Researcher: The target is a DUF86 domain-containing protein from Mycolicibacterium: MGLNSVQRERICGHLEFGVSRLRDLKASDVPSRAALENVDVLDAVLMKLQGAGESLHGVERAVNPKRKEDSKDPHYLDVRYPSEHWKGARHLRNIISHGYVTVDNDIVWDVIQNHVDGLIADMIAVIRDLSP

The starting design is an antibody Fv: VH: EVQLQQSGAELVKPGASVKLSCTASGFTLTSAFVHWVKQRPEQGLEWIGRILASVGSTRYDPKFQGKATITADTSSNSAYLQVSSLTSEDTAVYYCARGEWFGTFLAYWGQGTSVTVSS VL: DIQMTQTTSSLSASLGDRVTISCRASQDIVDDLNWYQQKPDGTVKLLIYYADSLNSGVPSRFSGSGSGTDYSLTISNLEQEDVATYFCQQGLILVWTFGGGTKLEIK

Backbone model:
């Protein structure tokens, strides 16, 4: 059985929230890798990246409301809309929520510069496919 | 196709230095982390360090600090590992590898370069 | 530094067997655990990333599992081409560290 209309609407809502967080990140226009050495800048960036990762978990719960946080079952997005960005974004969210202060600023900078746009594009592609 | 092509085998004398190259094809070096990994004969893998080529930022395992120097040349799409003050303990195969999204795993590996330090 | 331990250094099995290789981290690594295959000719390939994600082009007979400090790689229906040394690696904290490797042979 495919997704019902309520599930499709909830999936799109979660993805729209994630896109909003990533667009806010781009709008903050972090000027350099060195700017991430300011803890307030870094924390704001990490919060937005974490929010995008949370939206991906929200999609999975909209597909299966009984899905547990630590489930190892296949993710709907990975199976139906394969993308290099899903696993990475979820993994970053897991690291941030674990509270590690060792998040590498070079990695954060690389994500901002090279991966946020692709993640936004993939999230939007799913929204478009699920919307009539 | 993403590939990392490494320079050929080296036979070098103790006390010298060697500079190994790793040339990328199928991607632009400025979009990636490049890592270097050492493997002594019949031993395991040892992470040396990495470079974020877009900004030239390097990180090293402290035990290779001063021994290894990682650089990149974006115009030749290549990364380099220089190993200085060579001893028999530097006899190893050296791999370059590309870090993928979030830089936590090594999705693409070069073929390895054998370095033999011999009197 | 995070220590990665593969207690089995070598393993012998028959074609068609199911084998499991274990890897233990000295602290919780938040599923930031990767598995690599090194063939006898020295070729190294990524098999599994983030504990259980299968890399593109890797046969489905390979699978990863575990969480926290305890992880494993399973090869079902062992084939001759699986003769290799298998390394786990944590990617959570620099310095990155590998397990000592598990050499798999066909008897």
């Amino acid at each position: 059985m495919g997704l019902n209309s309520v599930q499709r609407e909830r999936i799109c809502g979660h993805l729209e929230f994630g896109v909003s967080r990533l667009r806010d990140l781009k709008a903050s226009d972090v000027p350099s890798r060195a700017a991430l050495e300011n803890v307030d800048v870094l924390d704001a960036v990490l919060m937005k990246l974490q929010g995008a990762g949370e939206s991906l978990h929200g999609v999975e719960r909209a597909v299966n409301p009984k899905r547990k946080e630590d489930s190892k079952d296949p993710h709907y997005l990975d199976v139906r809309y394969p993308s290099e960005h899903w696993k990475g974004a979820r993994h970053l969210r897991n690291i941030i929520s674990h509270g590690y202060v060792t998040v590498d600023n070079d990695i954060v900078w690389d994500v901002i510069q090279n991966h946020v746009d692709g993640l936004i594009a993939d999230m939007i592609a799913v929204i478009r496919d699920l919307s009539p | 196709e993403v590939q990392l092509q490494q320079s050929g085998a080296e036979l070098v004398k103790p006390g010298a230095s060697v500079k190994l190259s790793c040339t990328a094809s199928g991607f632009t070096l400025t979009s990636a982390f490049v890592h270097w990994v050492k493997q002594r004969p019949e031993q395991g893998l040892e992470w040396i360090g990495r470079i974020l080529a877009s900004v030239g930022s390097t990180r090293y395992d402290p035990k290779f600090q001063g021994k290894a120097t990682i650089t990149a040349d974006t115009s030749s799409n290549s990364a380099y590992l220089q190993v200085s003050s060579l001893t028999s303990e530097d006899t190893a195969v050296y791999y370059c590898a590309r870090g993928e999204w979030f830089g936590t795993f090594l999705a693409y590996w070069g073929q390895g370069t054998s370095v033999t330090v011999s009197s | 530094d995070i220590q990665m331990t593969q207690t089995t250094s070598s393993l012998s099995a028959s074609l068609g067997d199911r084998v499991t290789i274990s890897c233990r981290a000295s602290q919780d690594i938040v599923d930031d655990l990767n598995w690599y295959q090194q063939k006898p000719d020295g070729t190294v390939k990524l098999l599994i990333y983030y504990a259980d994600s299968l890399n593109s082009g890797v046969p489905s007979r390979f699978s990863g599992s575990g969480s926290g400090t305890d992880y494993s790689l399973t090869i079902s229906n062992l084939e001759q081409e699986d003769v290799a040394t298998y390394f786990c690696q944590q990617g959570l904290i620099l310095v990155w560290t590998f397990g000592g490797g598990t050499k798999l042979e066909i008897k």

How does it sit?

Modeller: Every structure and outcome here is computed, and none is measured. Numbering runs sequentially along each chain.

The site is mostly helical. Heavy-chain W101 and F102 lie against a patch that includes target H85, L92 and V111, while heavy-chain R50 and R59 form salt bridges in the acidic region of target D104 and D106. Light-chain residues meet target K72, K87, H91 and I95.

Researcher: What does light-chain D52S, in CDR-L2, do?

Modeller: Predicted affinity increases, and this becomes the parent sequence. Aspartate forms a salt bridge with target K72, which serine only grazes, and light-chain S53 loses its hydrogen bond to target K87. These losses do not explain the gain.

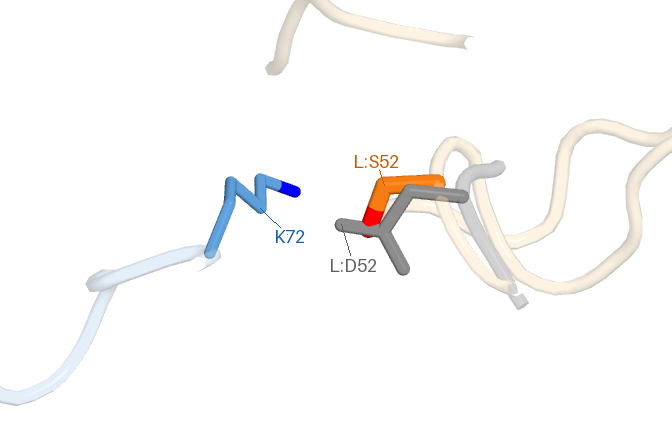
Light-chain D52S beside target K72, with the old side chain gray, the new one orange and target residues blue. Throughout, dashed lines are the polar contacts of just the one model drawn; some don't hold up in repeat predictions, and the text doesn't count them.

Researcher: And light-chain D32H/S52E?

Modeller: Predicted binding is greatly reduced. In the parent sequence, light-chain D32 in CDR-L1 hydrogen-bonds to target H91. This design cannot be placed reliably, so its contacts are unknown, and neither edit can be blamed separately.

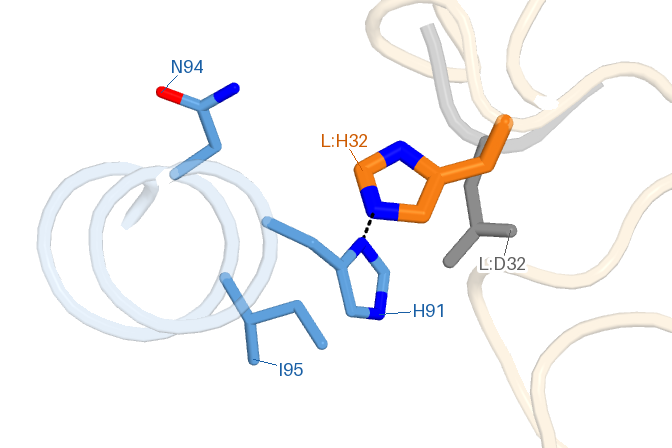
Light-chain D32H with target H91, N94 and I95.

Researcher: What about heavy-chain F102W, in CDR-H3?

Modeller: It brings a large predicted loss. Phenylalanine rests against target G88, A89, L92, I107 and V111, whereas tryptophan lies by E84, K87 and G88. Leaving the hydrophobic patch is a likely cost. Heavy-chain W101 and light-chain D32 also lose hydrogen bonds, although light-chain Y50 gains one.

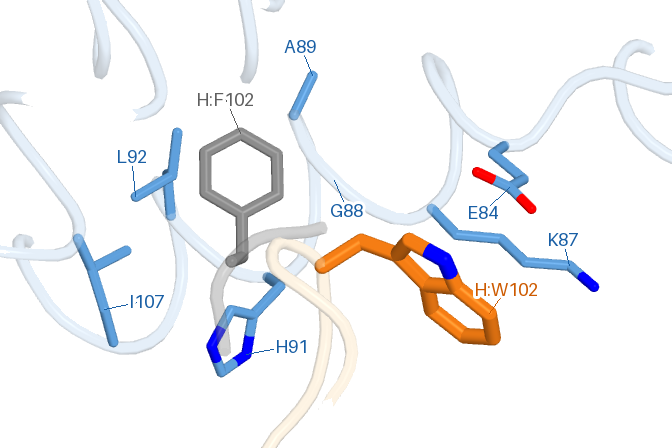
Heavy-chain F102W with target E84, K87, G88, L92 and I107.

Researcher: How does light-chain S53D, in CDR-L2, fare?

Modeller: Predicted affinity decreases. Both residues touch target K87, and aspartate adds a salt bridge to it. That pairing may not repay the cost of stripping water from the charges.

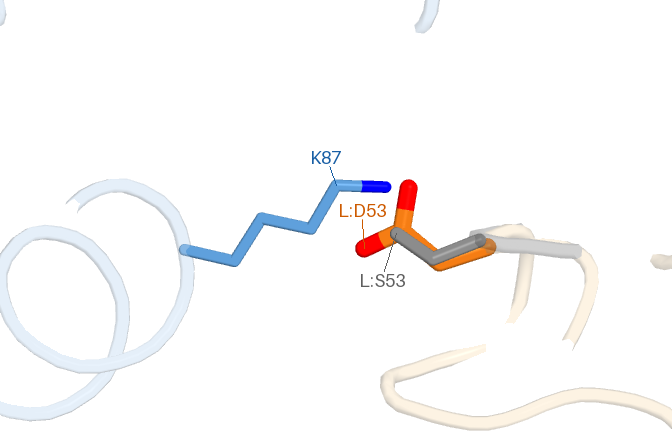
Light-chain S53D beside target K87.

Researcher: Heavy-chain S31N, in CDR-H1?

Modeller: Predicted binding is essentially unchanged, so the parent sequence stays. Serine skims target D110 and N114; the longer asparagine settles against N114 without evident benefit.

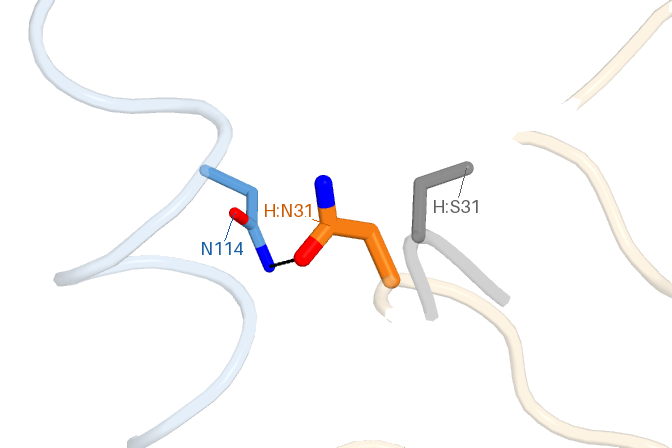
Heavy-chain S31N beside target N114.

Researcher: What happens with heavy-chain F33V/light-chain L94V?

Modeller: The pair is predicted to be very harmful. Beforehand, heavy-chain F33 in CDR-H1 covers target D106, I107 and D110, while light-chain L94 in CDR-L3 hardly reaches target D104. No dependable arrangement emerges afterwards. Losing the ring is a plausible cause, but the edits are not separated.

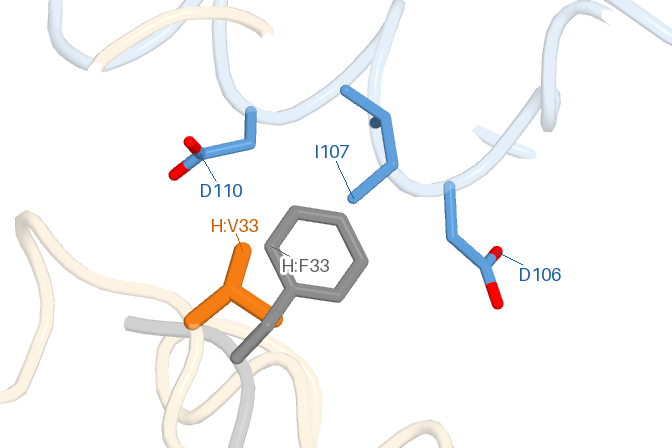
Heavy-chain F33V with target D106, I107 and D110.

Researcher: And heavy-chain F102W/T104F?

Modeller: Predicted binding is improved, and both edits join the parent sequence. The tryptophan keeps phenylalanine's contacts with target G88, A89, L92 and V111, reaches H115 and L119, and hydrogen-bonds to H85. At heavy-chain 104, a threonine that just brushes target H91 gives way to a ring against H91, I95 and I107. Heavy-chain W101 gains target E84 but gives up G88, V111 and its own hydrogen bond to H85.

Since F102W alone is a predicted loss, the neighbouring ring probably helps seat the tryptophan in the hydrophobic patch. What T104F does alone is unknown.

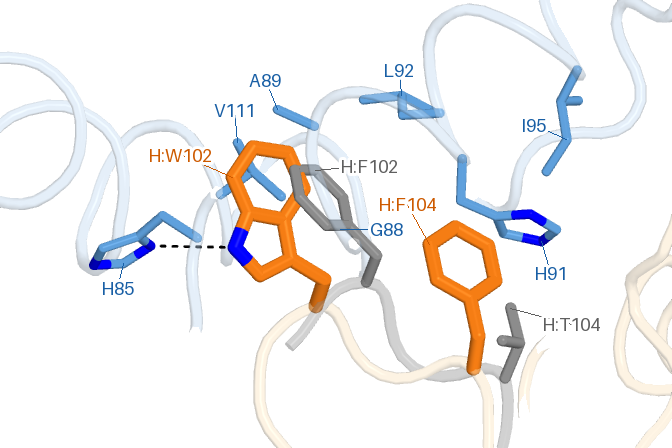
Heavy-chain F102W/T104F with target H85, H91, L92, I95 and V111.

Researcher: What does light-chain S53V do?

Modeller: It is predicted to be harmless, but offers no clear gain and is not kept. Valine leans on target K87 as serine does, suggesting the hydroxyl is dispensable.

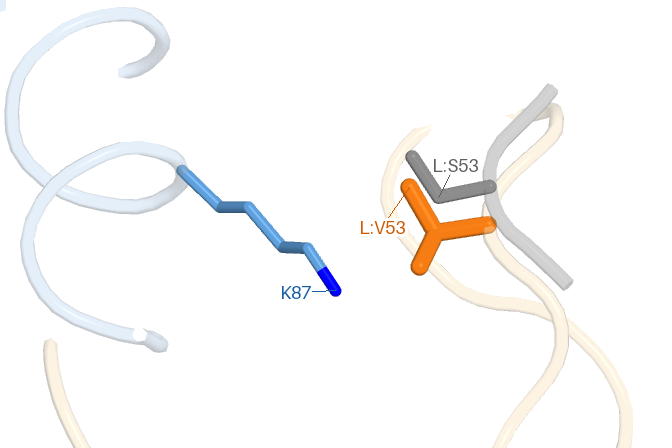
Light-chain S53V beside target K87.

Researcher: Light-chain Y50G, in CDR-L2?

Modeller: Predicted affinity decreases sharply. Tyrosine spreads across target K87, G88 and H91, while glycine, lacking a side chain, holds no lasting contact. A backbone hydrogen bond from light-chain G66 to target K72 also disappears. This stretch of helix seems to need covering.

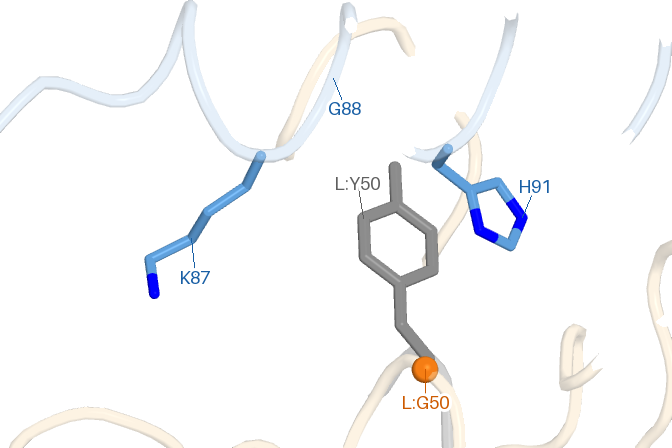
Light-chain Y50G with target K87, G88 and H91.

Researcher: How about heavy-chain L29I/light-chain D32S?

Modeller: Predicted binding is about the same, and neither edit is carried forward. Heavy-chain 29, in CDR-H1, makes no stable target contact either way. Serine at light-chain 32 loses aspartate's packing against target H91 but preserves the hydrogen bond, so that bond may matter more than the charge.

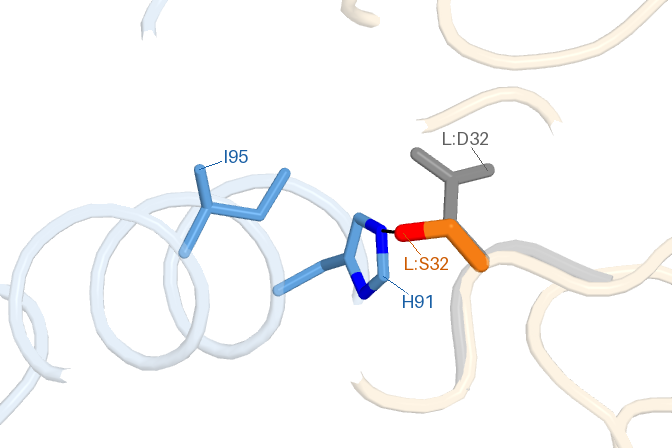
Light-chain D32S with target H91 and I95.

Researcher: And light-chain S53G?

Modeller: The predicted loss is large. Serine's contact with target K87 vanishes, and glycine may also loosen the loop. With valine tolerated and aspartate disfavored, the position appears to suit a small, uncharged side chain.

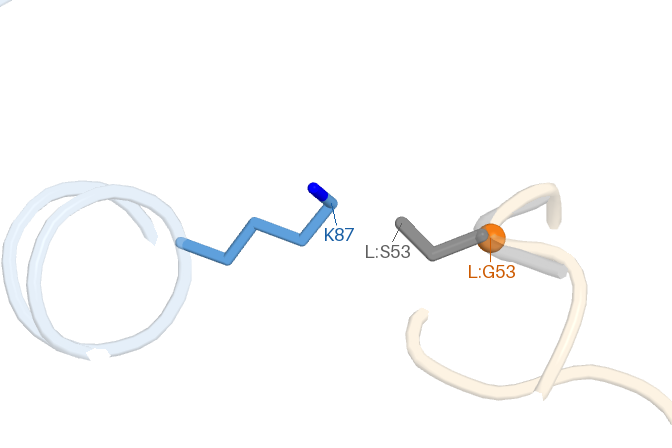
Light-chain S53G beside target K87.

Researcher: What comes of heavy-chain F33Y?

Modeller: Predicted binding is strongly reduced. Tyrosine retains the packing against target D106, I107 and D110 and adds hydrogen bonding to the backbone of D106 and I107. However, heavy-chain W102 loses its hydrogen bond to target H85 and its contact with H115. Accommodating the hydroxyl may shift the binder at that tryptophan's expense.

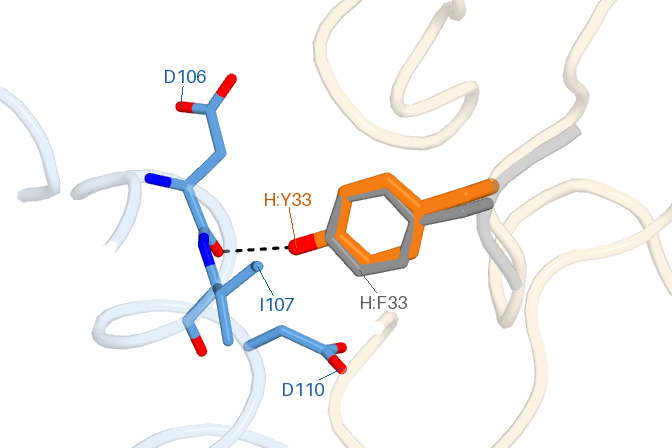
Heavy-chain F33Y with target D106, I107 and D110.

Researcher: Heavy-chain F104I?

Modeller: That edit is predicted to be very harmful. Phenylalanine spans target H91, I95 and I107, but isoleucine engages none of them consistently. Being hydrophobic is apparently insufficient without the ring's reach and flat shape.

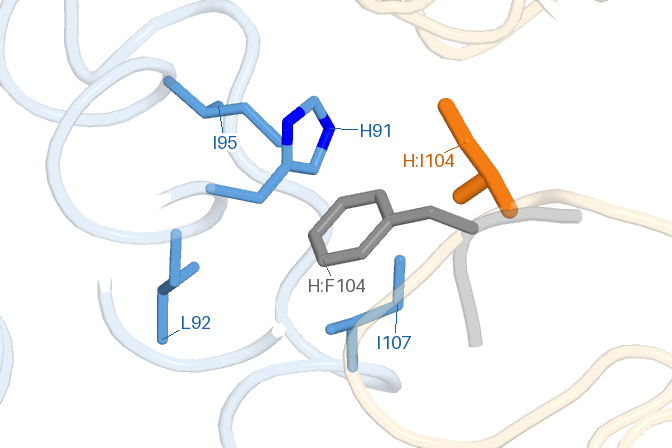
Heavy-chain F104I with target H91, L92, I95 and I107.

Researcher: How does light-chain Y50Q fare?

Modeller: Predicted affinity decreases steeply. Glutamine keeps target H91 but lets go of K87 and G88, and new contacts from heavy-chain F104 to target G88 and L92 do not compensate. Together with the glycine design, this points to a need for a broad aromatic face.

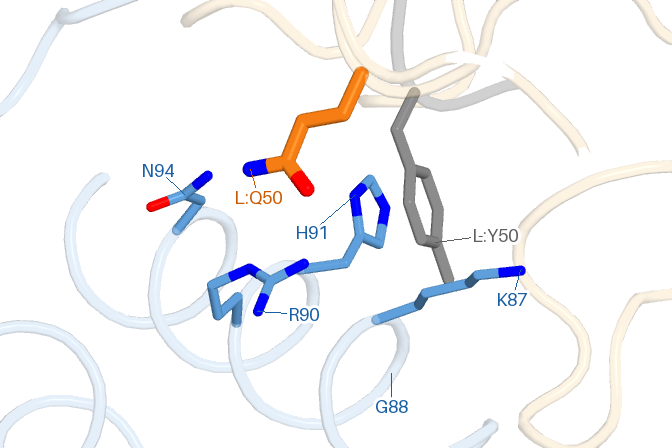
Light-chain Y50Q with target K87, G88, R90, H91 and N94.

Researcher: What about heavy-chain W102H?

Modeller: A large predicted loss follows. Of tryptophan's target partners, histidine keeps only G88, and the hydrogen bond to H85 is gone. Heavy-chain W101 moves onto target G88 and V111, but the smaller, more polar histidine probably leaves the hydrophobic patch poorly filled.

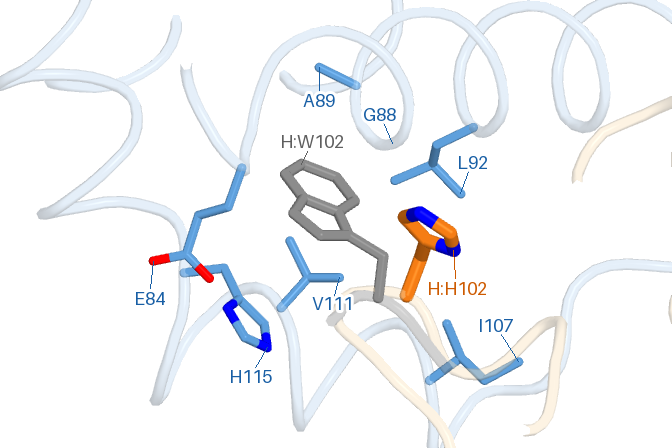
Heavy-chain W102H with target G88, A89, L92, V111 and H115.

Researcher: And heavy-chain F33H/light-chain S52D?

Modeller: Predicted binding is much reduced. Histidine loses target D106 and only grazes I107 and D110, where phenylalanine fits closely. Aspartate restores the salt bridge to target K72, but undoes an edit predicted to be helpful. Both may contribute, in unknown shares.

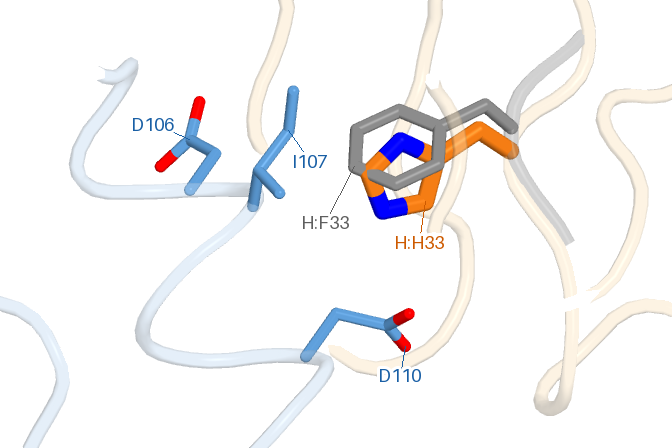
Heavy-chain F33H with target D106, I107 and D110.

Researcher: What does light-chain L92H, in CDR-L3, do?

Modeller: Predicted affinity decreases greatly. Leucine sits against target I95, whereas histidine makes only a glancing contact with T102. Light-chain V30 also loses target N94, and light-chain Y50 loses target K87. Breaking the nonpolar pairing seems to unsettle the surrounding interface.

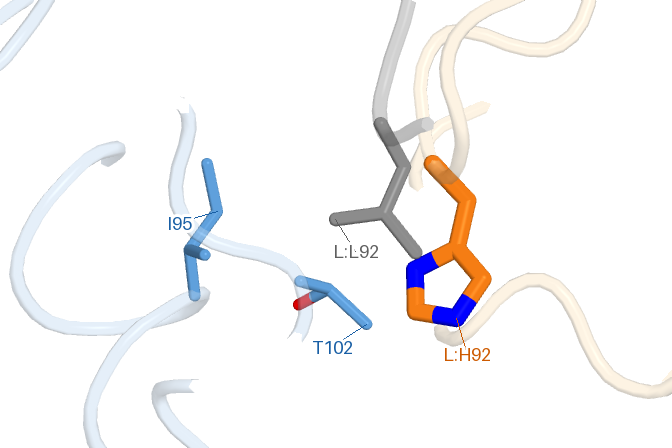
Light-chain L92H with target I95 and T102.

Researcher: Which design is best overall?

Modeller: The one with light-chain D52S and heavy-chain F102W/T104F. Its predicted binding is greatly improved over the start, with moderate confidence in the modelled interface. Its sequence is: VH: EVQLQQSGAELVKPGASVKLSCTASGFTLTSAFVHWVKQRPEQGLEWIGRILASVGSTRYDPKFQGKATITADTSSNSAYLQVSSLTSEDTAVYYCARGEWWGFFLAYWGQGTSVTVSS VL: DIQMTQTTSSLSASLGDRVTISCRASQDIVDDLNWYQQKPDGTVKLLIYYASSLNSGVPSRFSGSGSGTDYSLTISNLEQEDVATYFCQQGLILVWTFGGGTKLEIK

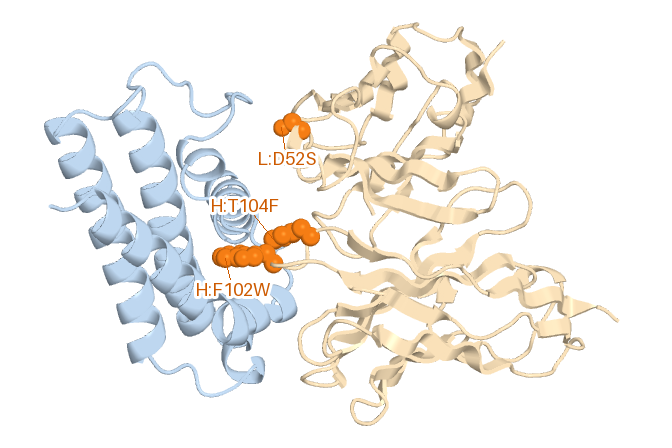
The whole final complex, with the target pale blue, the binder pale orange and side chains that differ from the start as orange spheres.

Researcher: So what does this target want from a binder?

Modeller: The predictions favor closely fitted aromatic rings on its helices. At the center is heavy-chain W102, covering the patch around target L92 and V111 and hydrogen-bonding to H85, provided heavy-chain F104 accompanies it. Around them, they favor phenylalanine at heavy-chain 33 against target I107, tyrosine at light-chain 50 across target K87, G88 and H91, and leucine at light-chain 92 against target I95.

Elsewhere, they favor serine over aspartate at light-chain 52, a small neutral side chain at light-chain 53, and apparently a hydrogen-bond partner for target H91 at light-chain 32. Heavy-chain R50 and R59 keep their salt bridges to the acidic region, though no edit probes their worth.

The predictions argue against shrinking the rings, adding polarity at hydrophobic contacts, or putting glycine where a side chain touches the target. An added salt bridge or hydrogen bond is no guarantee of a predicted gain, as light-chain S53D and heavy-chain F33Y show.